# Designing a minibinder against an MmcQ/YjbR family protein

The target was an MmcQ/YjbR family DNA-binding protein from Hyphomicrobiales, possibly one domain of it. Its site was a mostly helical surface, with methionines and alanines bordered by charged side chains.

Target sequence: MTPEDVRRIALELPAATEKSHFGKPDFRVRDRVFATLPEDGNAVVKLTRDQQEMMCAAEPAVFRPVDGGWGKQGWTLVMLAVADEKTLRSVLVTVWRNTAPATLRKAFDLAGGGNRIDVGQRN

Starting binder, 88 residues: MSERERLIELARRIFEALGANDWDRMLELIREQLRANPDYRYTPEQLLGAAYYAYVQRFRGGAEAFRRAERFYRRAKRVARRLRRAAR

Co-folded model of the target and the binder:
Amino acid sequence: MTPEDVRRIALELPAATEKSHFGKPDFRVRDRVFATLPEDGNAVVKLTRDQQEMMCAAEPAVFRPVDGGWGKQGWTLVMLAVADEKTLRSVLVTVWRNTAPATLRKAFDLAGGGNRIDVGQRN
Amino acid sequence: MSERERLIELARRIFEALGANDWDRMLELIREQLRANPDYRYTPEQLLGAAYYAYVQRFRGGAEAFRRAERFYRRAKRVARRLRRAAR
Repeated sequence: MTPEDVRRIALELPAATEKSHFGKPDFRVRDRVFATLPEDGNAVVKLTRDQQEMMCAAEPAVFRPVDGGWGKQGWTLVMLAVADEKTLRSVLVTVWRNTAPATLRKAFDLAGGGNRIDVGQRN
Repeated sequence: MSERERLIELARRIFEALGANDWDRMLELIREQLRANPDYRYTPEQLLGAAYYAYVQRFRGGAEAFRRAERFYRRAKRVARRLRRAAR
């Protein structure tokens, strides 16, 4: 995947906007940042600590905590060169949901979550 | 067996228990991991969550899969804390 793929997918999400800070794109819902594009060709996403721990342990080639205090708050590097589209879409929806107001999140869920991803067998 | 292969195997067993609504079996699987991996750098609940996430990513995927894995991870953490208290 590429930074342009991140932009495309992030801006498909309800009320998502792109802003810039010193030439570095970020993506927001209701002016709260859920993802950024650093200059290294990767993405940084705002996961919860539980999500970060789980995803970094399962797929360490794809997900790593950002160094320092930001990483301890859940900010996570996504290695776009090795991430597939299914994973990228899933993580961007996840961090958008973490950040979006509850009413917007509930409306998104009722509309089918932006696409129909078959999650396979029942849980 | 590699770390990833162990996580996938654990996820399969947990997924079978989840499909059967077998909560006692899930508690036993967490207990088994506590015994088998005393020096592991991850907690038993982190291992179970990572295994469920890895399983879902391999076979199901999607945003809904992340939400299920997160809910399972939170439940696994509660159960592991109870088992640690009982083992004292």

Every structure and binding effect described here was computed, not measured. Each candidate added mutations to the baseline, the best design up to that point. Residues belong to the binder unless assigned to the target.

## Helix 3 and the periphery

The first candidate combined p.Tyr53Gln and p.Glu64Arg. Tyr53, in helix 3, lay against target Met54, Met55, Ala58 and Glu59, hydrogen-bonding to the last; Glu64, in helix 4, grazed target Val119. With both in place, the binder appeared to underperform the baseline in the prediction. No reliable bound arrangement emerged. Losing the aromatic ring was a plausible cause, though the mutations were not separated.

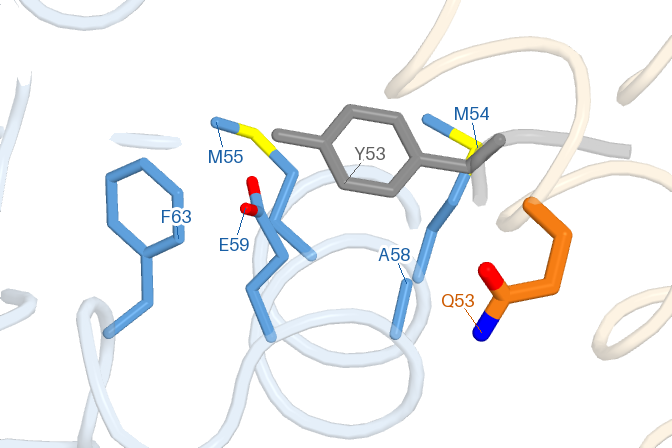
The p.Tyr53Gln site beside target Met54, Met55, Ala58 and Glu59, with the old side chain gray, the new one orange and target residues blue. These views use one predicted model apiece and draw its polar contacts as dashes; the description keeps to bonds found in a majority of the models.

Next came p.Ala36Glu in helix 2, p.Asp39Gly in the following loop and p.Arg60Ile in helix 3. Only Arg60 had a steady contact, a hydrogen bond to the backbone of target Arg122. When these were introduced, predicted binding improved, and all three were carried forward. None of the new residues touched the target consistently, but Arg4 now reached target Pro60 and the Ala57 backbone. The benefit was probably indirect and could not be assigned to one mutation.

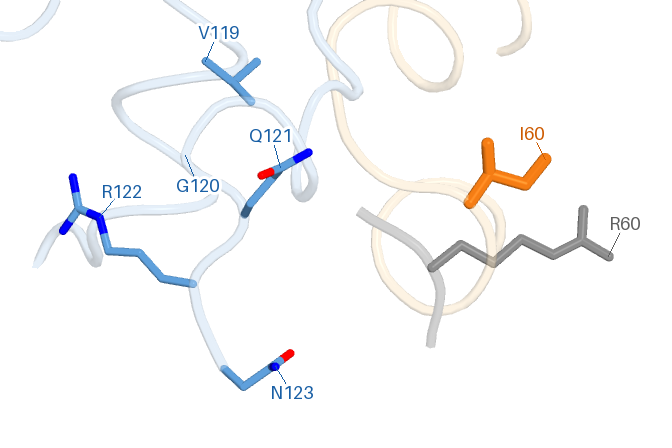
The p.Arg60Ile site near target residues Val119 to Asn123.

The mutation p.Phe15His changed a helix 1 residue with no lasting target contact. The binder was expected to bind less tightly. Its placement became uncertain, which contacts did not explain; the more polar histidine may have disturbed the binder's own core.

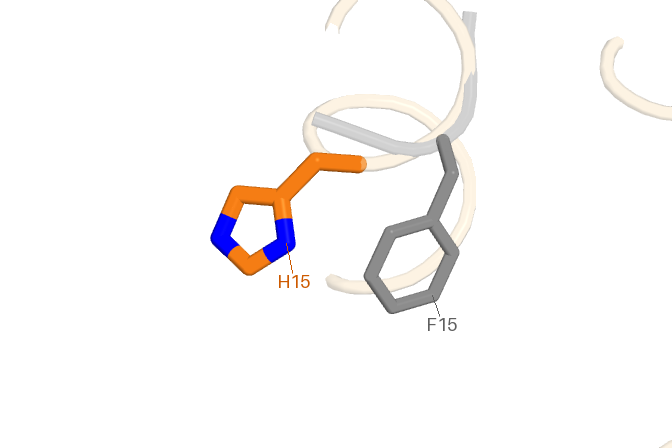
The p.Phe15His variant laid onto the baseline's pose, with no target residue close enough to draw.

Another candidate joined p.Ala50Trp, p.Arg58Tyr and p.Lys77Arg. In helix 3, Ala50 rested on target Ala57 and Ala58, and Arg58 brushed target Lys86; in helix 4, Lys77 formed salt bridges with target Asp50 and Glu53. The set was strongly unfavorable for predicted binding. No dependable complex was obtained. Tryptophan in an alanine-sized space was a likely culprit, although the other mutations could have contributed.

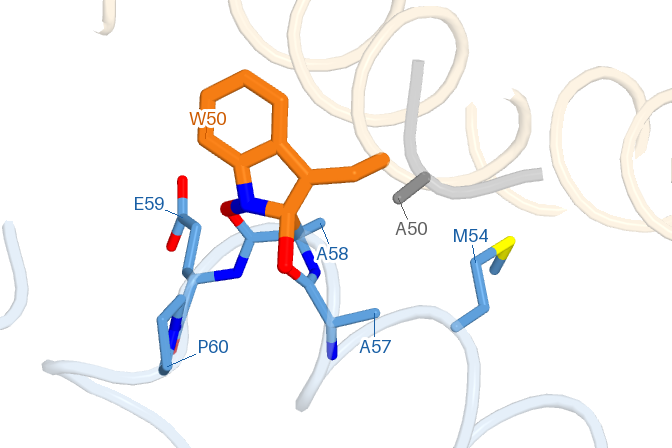
The p.Ala50Trp site facing target Met54, Ala57 and Ala58.

The mutation p.Gly62Gln altered the loop between helices 3 and 4, where the Gly62 backbone hydrogen-bonded to target Ser90. With it in place, the modelled binder appeared weaker than the baseline. It lacked a well-defined position, perhaps because this turn needed glycine's flexibility or had no room for a side chain.

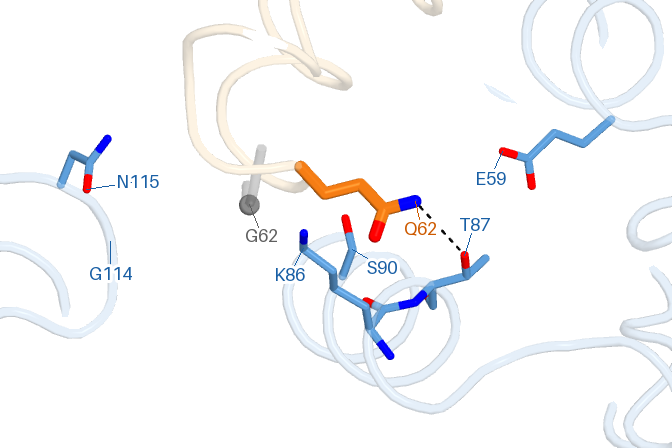
The p.Gly62Gln site near target Lys86, Thr87 and Ser90.

## The methionine and alanine surface

Helix 4 then received p.Glu64Asp, p.Phe66Tyr and p.Tyr73Ile. Glu64 skimmed target Asn115, while Phe66 sat against target Met55, Ser90, Val91 and Thr94. Tyr73 covered target Asp50, Glu53 and Met54 and hydrogen-bonded to Glu53. When the three were introduced, predicted binding weakened greatly. The complex could not be modelled with confidence. Burying a hydroxyl at 66 or losing the flat ring at 73 could each have been costly.

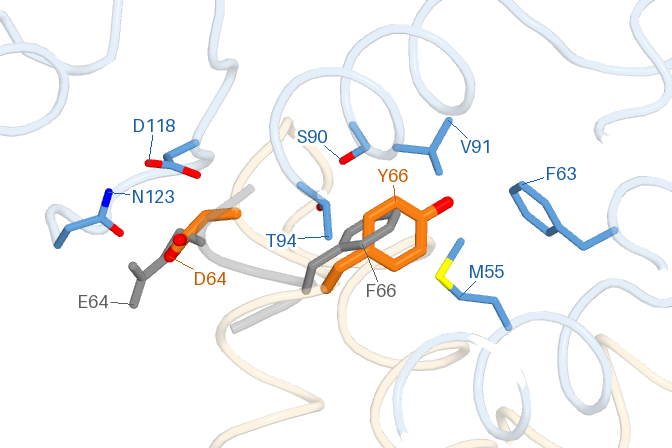
The p.Phe66Tyr and p.Glu64Asp sites with target Met55, Ser90, Val91, Thr94 and Asp118.

The mutation p.Ile8Leu affected a helix 1 residue that only just reached target Ala57 and Ala58. The binder was expected to bind far less tightly. No trustworthy pose remained. Such faint contacts hardly explained this, though leucine's different branching might have shifted the binder's helices.

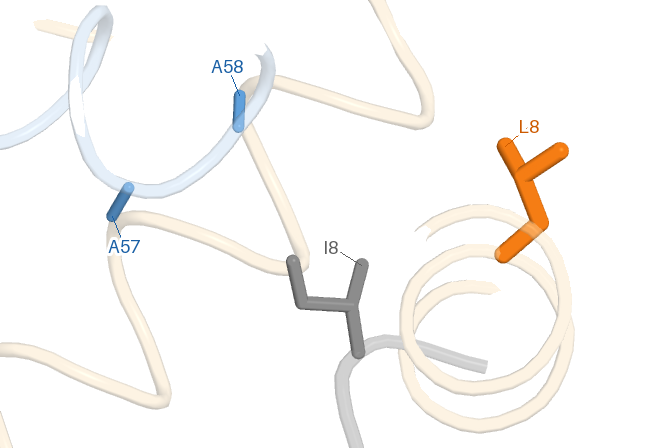
The p.Ile8Leu variant laid onto the baseline's pose, near target Ala57 and Ala58.

With p.Tyr53Arg, a single mutation replaced the ring that lay on target Met55, Ala58 and Glu59 and hydrogen-bonded to Glu59. It was highly unfavorable for computed binding. The binder found no convincing placement. Arginine could in principle pair with glutamate, but apparently could not replace aromatic packing on this largely nonpolar patch.

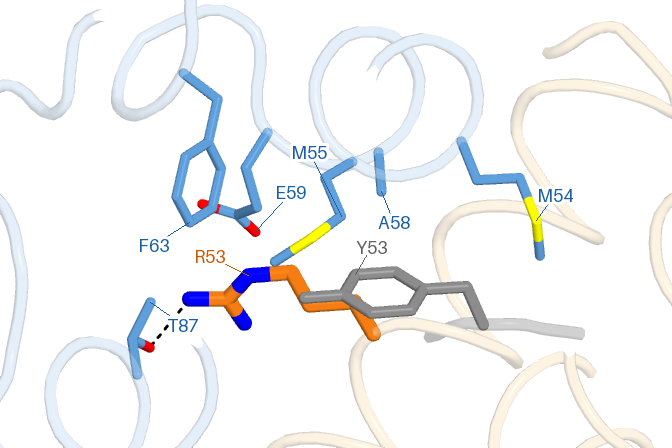
The p.Tyr53Arg site beside target Met55, Ala58 and Glu59.

The mutation p.Ala50Leu enlarged the methyl group nestled against target Ala57 and Ala58. With it in place, the binder appeared to fall far below the baseline in the prediction. The interface was unresolved, as with tryptophan, suggesting that the helices approached too closely here for a bulky residue.

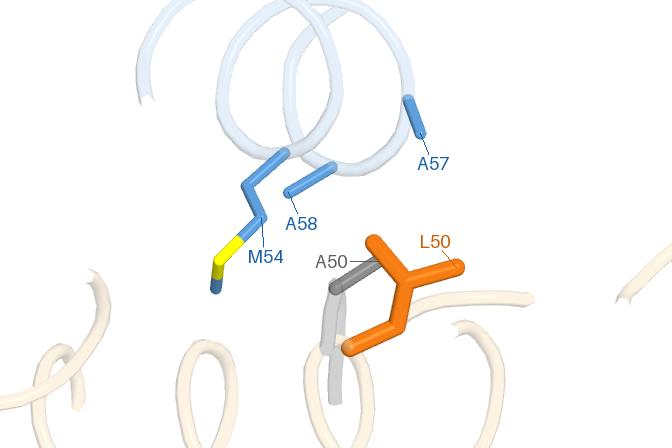
The p.Ala50Leu site facing target Met54, Ala57 and Ala58.

The pair p.Tyr53Ser and p.Gln57Ala shortened two helix 3 residues. Tyr53 contacted target Met55, Ala58 and Glu59, and Gln57 made a backbone hydrogen bond with target Lys86. When both were introduced, modelled binding weakened sharply. No credible complex resulted. Alanine's share was unknown, but every candidate lacking the Tyr53 ring had lost ground.

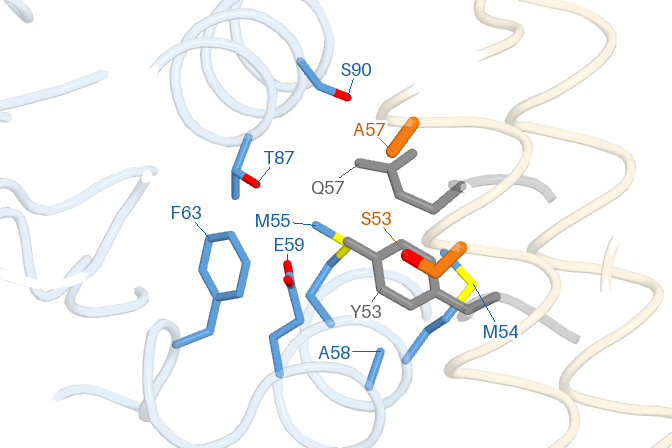
The p.Tyr53Ser and p.Gln57Ala sites with target Met55, Ala58, Glu59 and Ser90.

In helix 4, p.Ala69Trp and p.Tyr73Arg changed two residues resting on target Met54; Tyr73 also contacted target Asp50 and Glu53. The binder was expected to bind much less tightly. Its position was indeterminate, and either crowding at 69 or loss of the ring at 73 might have been responsible.

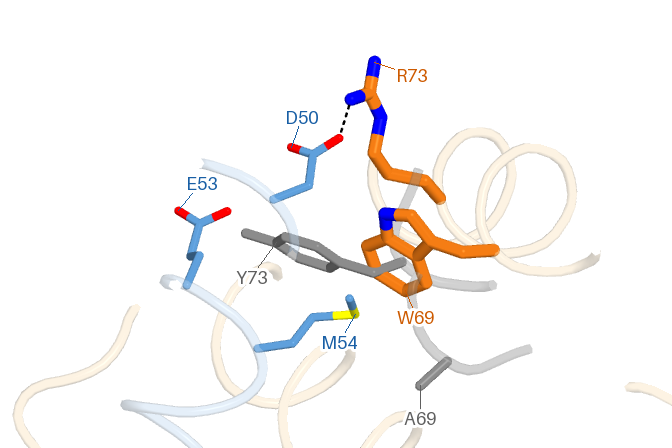
The p.Tyr73Arg and p.Ala69Trp sites with target Asp50, Glu53 and Met54.

Then p.Ala69Trp alone replaced the alanine touching target Met54. It was very unfavorable for predicted binding, again without a reliable pose. Tryptophan was therefore enough to cause a large loss, probably through crowding, and the effect of Arg73 remained unknown.

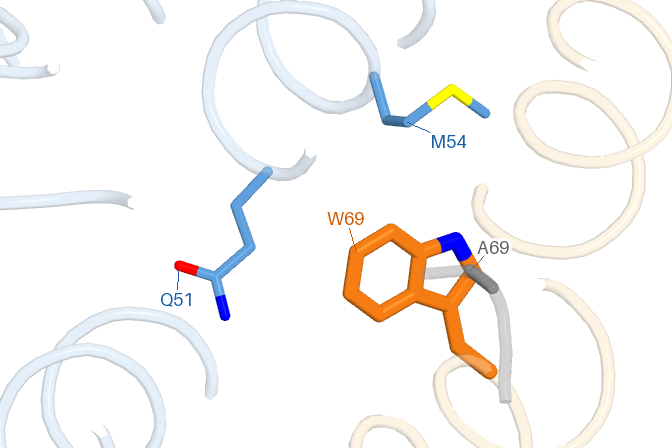
The p.Ala69Trp site beside target Gln51 and Met54.

## The connecting loop and the interface rim

The mutation p.Gly61Ser changed a loop residue lying lightly against target Lys86, Ser90 and Asn115. With it in place, the modelled binder appeared to outbind the baseline by a wide margin, and serine was retained. Ser61 itself merely grazed target Asn115. Elsewhere, Tyr42 gained packing and a hydrogen bond at target Cys56, and Gln46 bonded to the target Glu53 backbone. Arg4 lost its bond to target Ala57, and Tyr53 lost both its packing on target Ala58 and its bond to Glu59. Serine may have reseated the binder by restricting the loop.

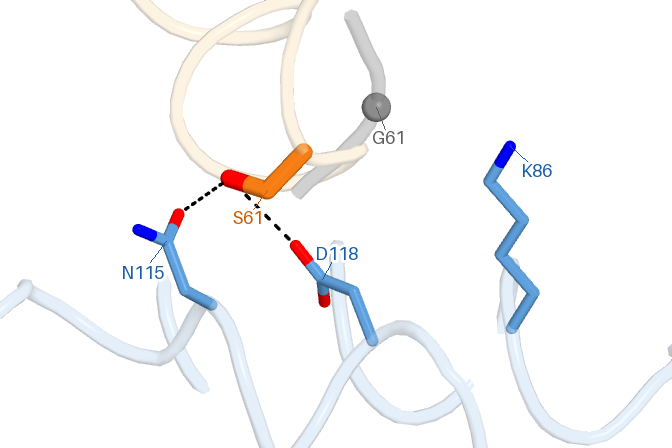
The p.Gly61Ser site near target Lys86, Asn115 and Asp118.

Next were p.Arg4Glu in helix 1 and p.Leu29Ala in helix 2. Arg4 touched target Pro60 and hydrogen-bonded to the Ala58 backbone, while Leu29 had no persistent contact. When they were introduced, predicted binding improved, and both joined the baseline. Neither new residue held the target, but the binder shifted. Gln33 bonded to the backbone of target Ala57 and Ala58, and Asn37 met target Pro60, while the recent Tyr42 and Gln46 contacts disappeared. This repositioning probably supplied the gain, with neither mutation isolated.

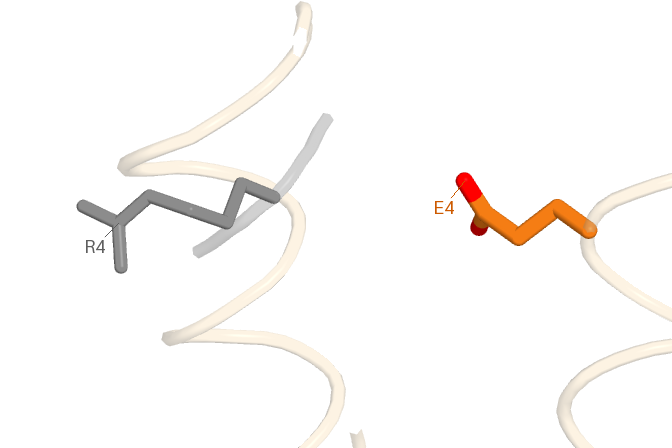
The p.Arg4Glu site with the two binders superposed and no target residue close enough to draw.

The following candidate carried p.Gln33Tyr and p.Gly49Phe. Gln33 made those two backbone bonds, and Gly49, in helix 3, was in marginal contact with target Met54. The binder was expected to bind far more weakly. No clear docking arrangement survived, plausibly because the amide's bonds were lost, the phenylalanine crowded the interface, or both.

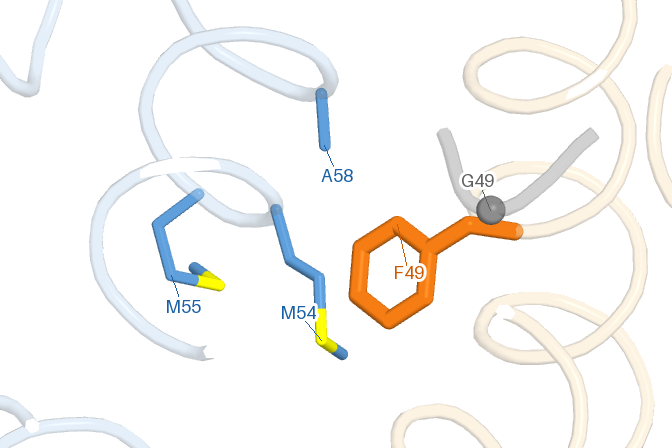
The p.Gly49Phe site near target Met54, Met55 and Ala58.

The mutation p.Gln57Val changed the residue with a backbone hydrogen bond to target Lys86. It was roughly neutral for predicted binding and was not kept. The bond persisted, and Ser61 gained contact with target Asp118. That bond evidently did not require the glutamine side chain.

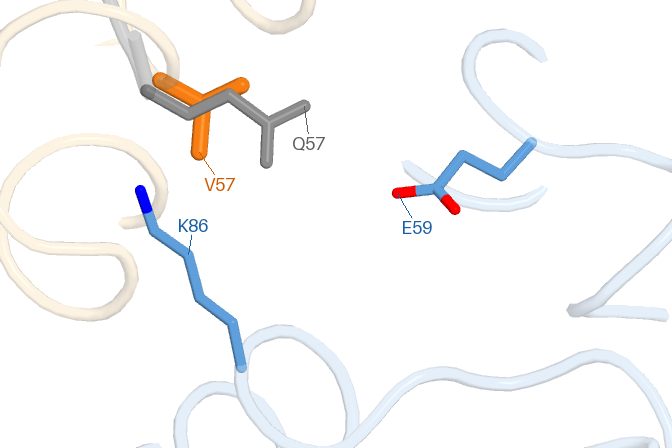
The p.Gln57Val site beside target Glu59 and Lys86.

The pair p.Ser61Gly and p.Tyr73Phe restored the loop glycine and removed a hydroxyl. Ser61 brushed target Asn115; Tyr73 covered target Asp50, Glu53 and Met54, hydrogen-bonding to Glu53. With both in place, the binder appeared to outbind the baseline in the prediction, and both were kept. Gly61 had no steady contact, while Phe73 stayed on target Glu53 and Met54. Gln46 now touched and hydrogen-bonded to target Glu53, and Gln57 bonded to target Ser90. The ring thus seemed more important than its hydroxyl. Neither mutation could be credited alone, and serine's earlier advantage may have depended on the earlier pose.

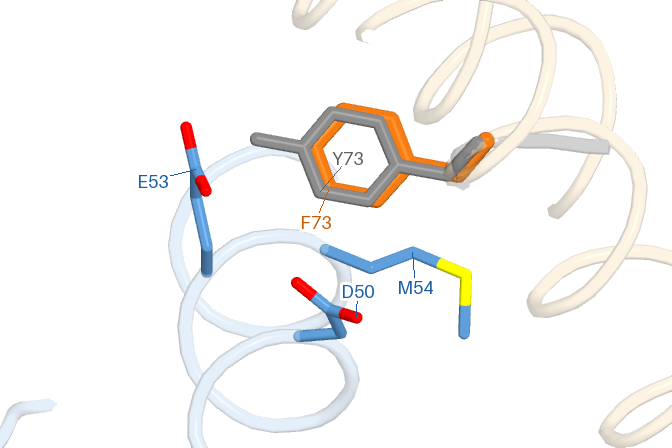
The p.Tyr73Phe site with target Asp50, Glu53 and Met54.

## The whole interface

This last candidate was the best overall, with a confidently modelled interface and far better predicted binding than the start. It carried p.Arg4Glu, p.Leu29Ala, p.Ala36Glu, p.Asp39Gly, p.Arg60Ile and p.Tyr73Phe.

Final binder: MSEEERLIELARRIFEALGANDWDRMLEAIREQLRENPGYRYTPEQLLGAAYYAYVQRFIGGAEAFRRAERFFRRAKRVARRLRRAAR

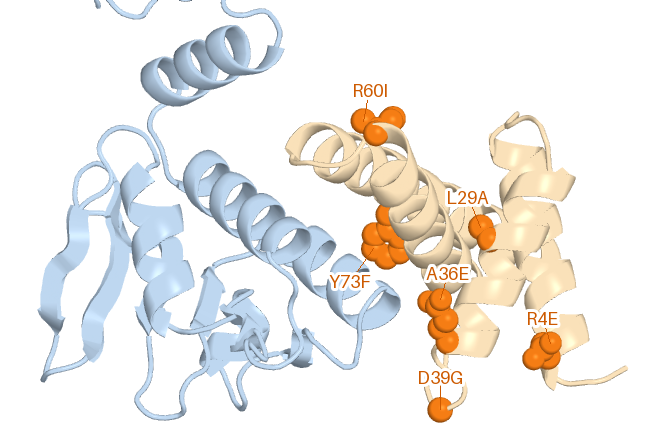
The final complex, with the target pale blue, the binder pale orange and side chains that differ from the start as orange spheres.

The predictions favored aromatic rings at binder positions 53, 66 and 73 around target Met54 and Met55, with small residues at 50 and 69 and glycine at 62. At the rim, the favored design used Gln33 against the backbone of target Ala57 and Ala58, Gln46 against target Glu53, and basic Arg74 and Lys77 against the acidic Asp50 and Glu53 patch, although these were not tested individually.

The predictions argued against bulk at 50 or 69, probably also at 49, and against nonaromatic polar replacements for Tyr53. They also favored leaving Ile8 and Phe15 intact, even though these made little or no contact with the target.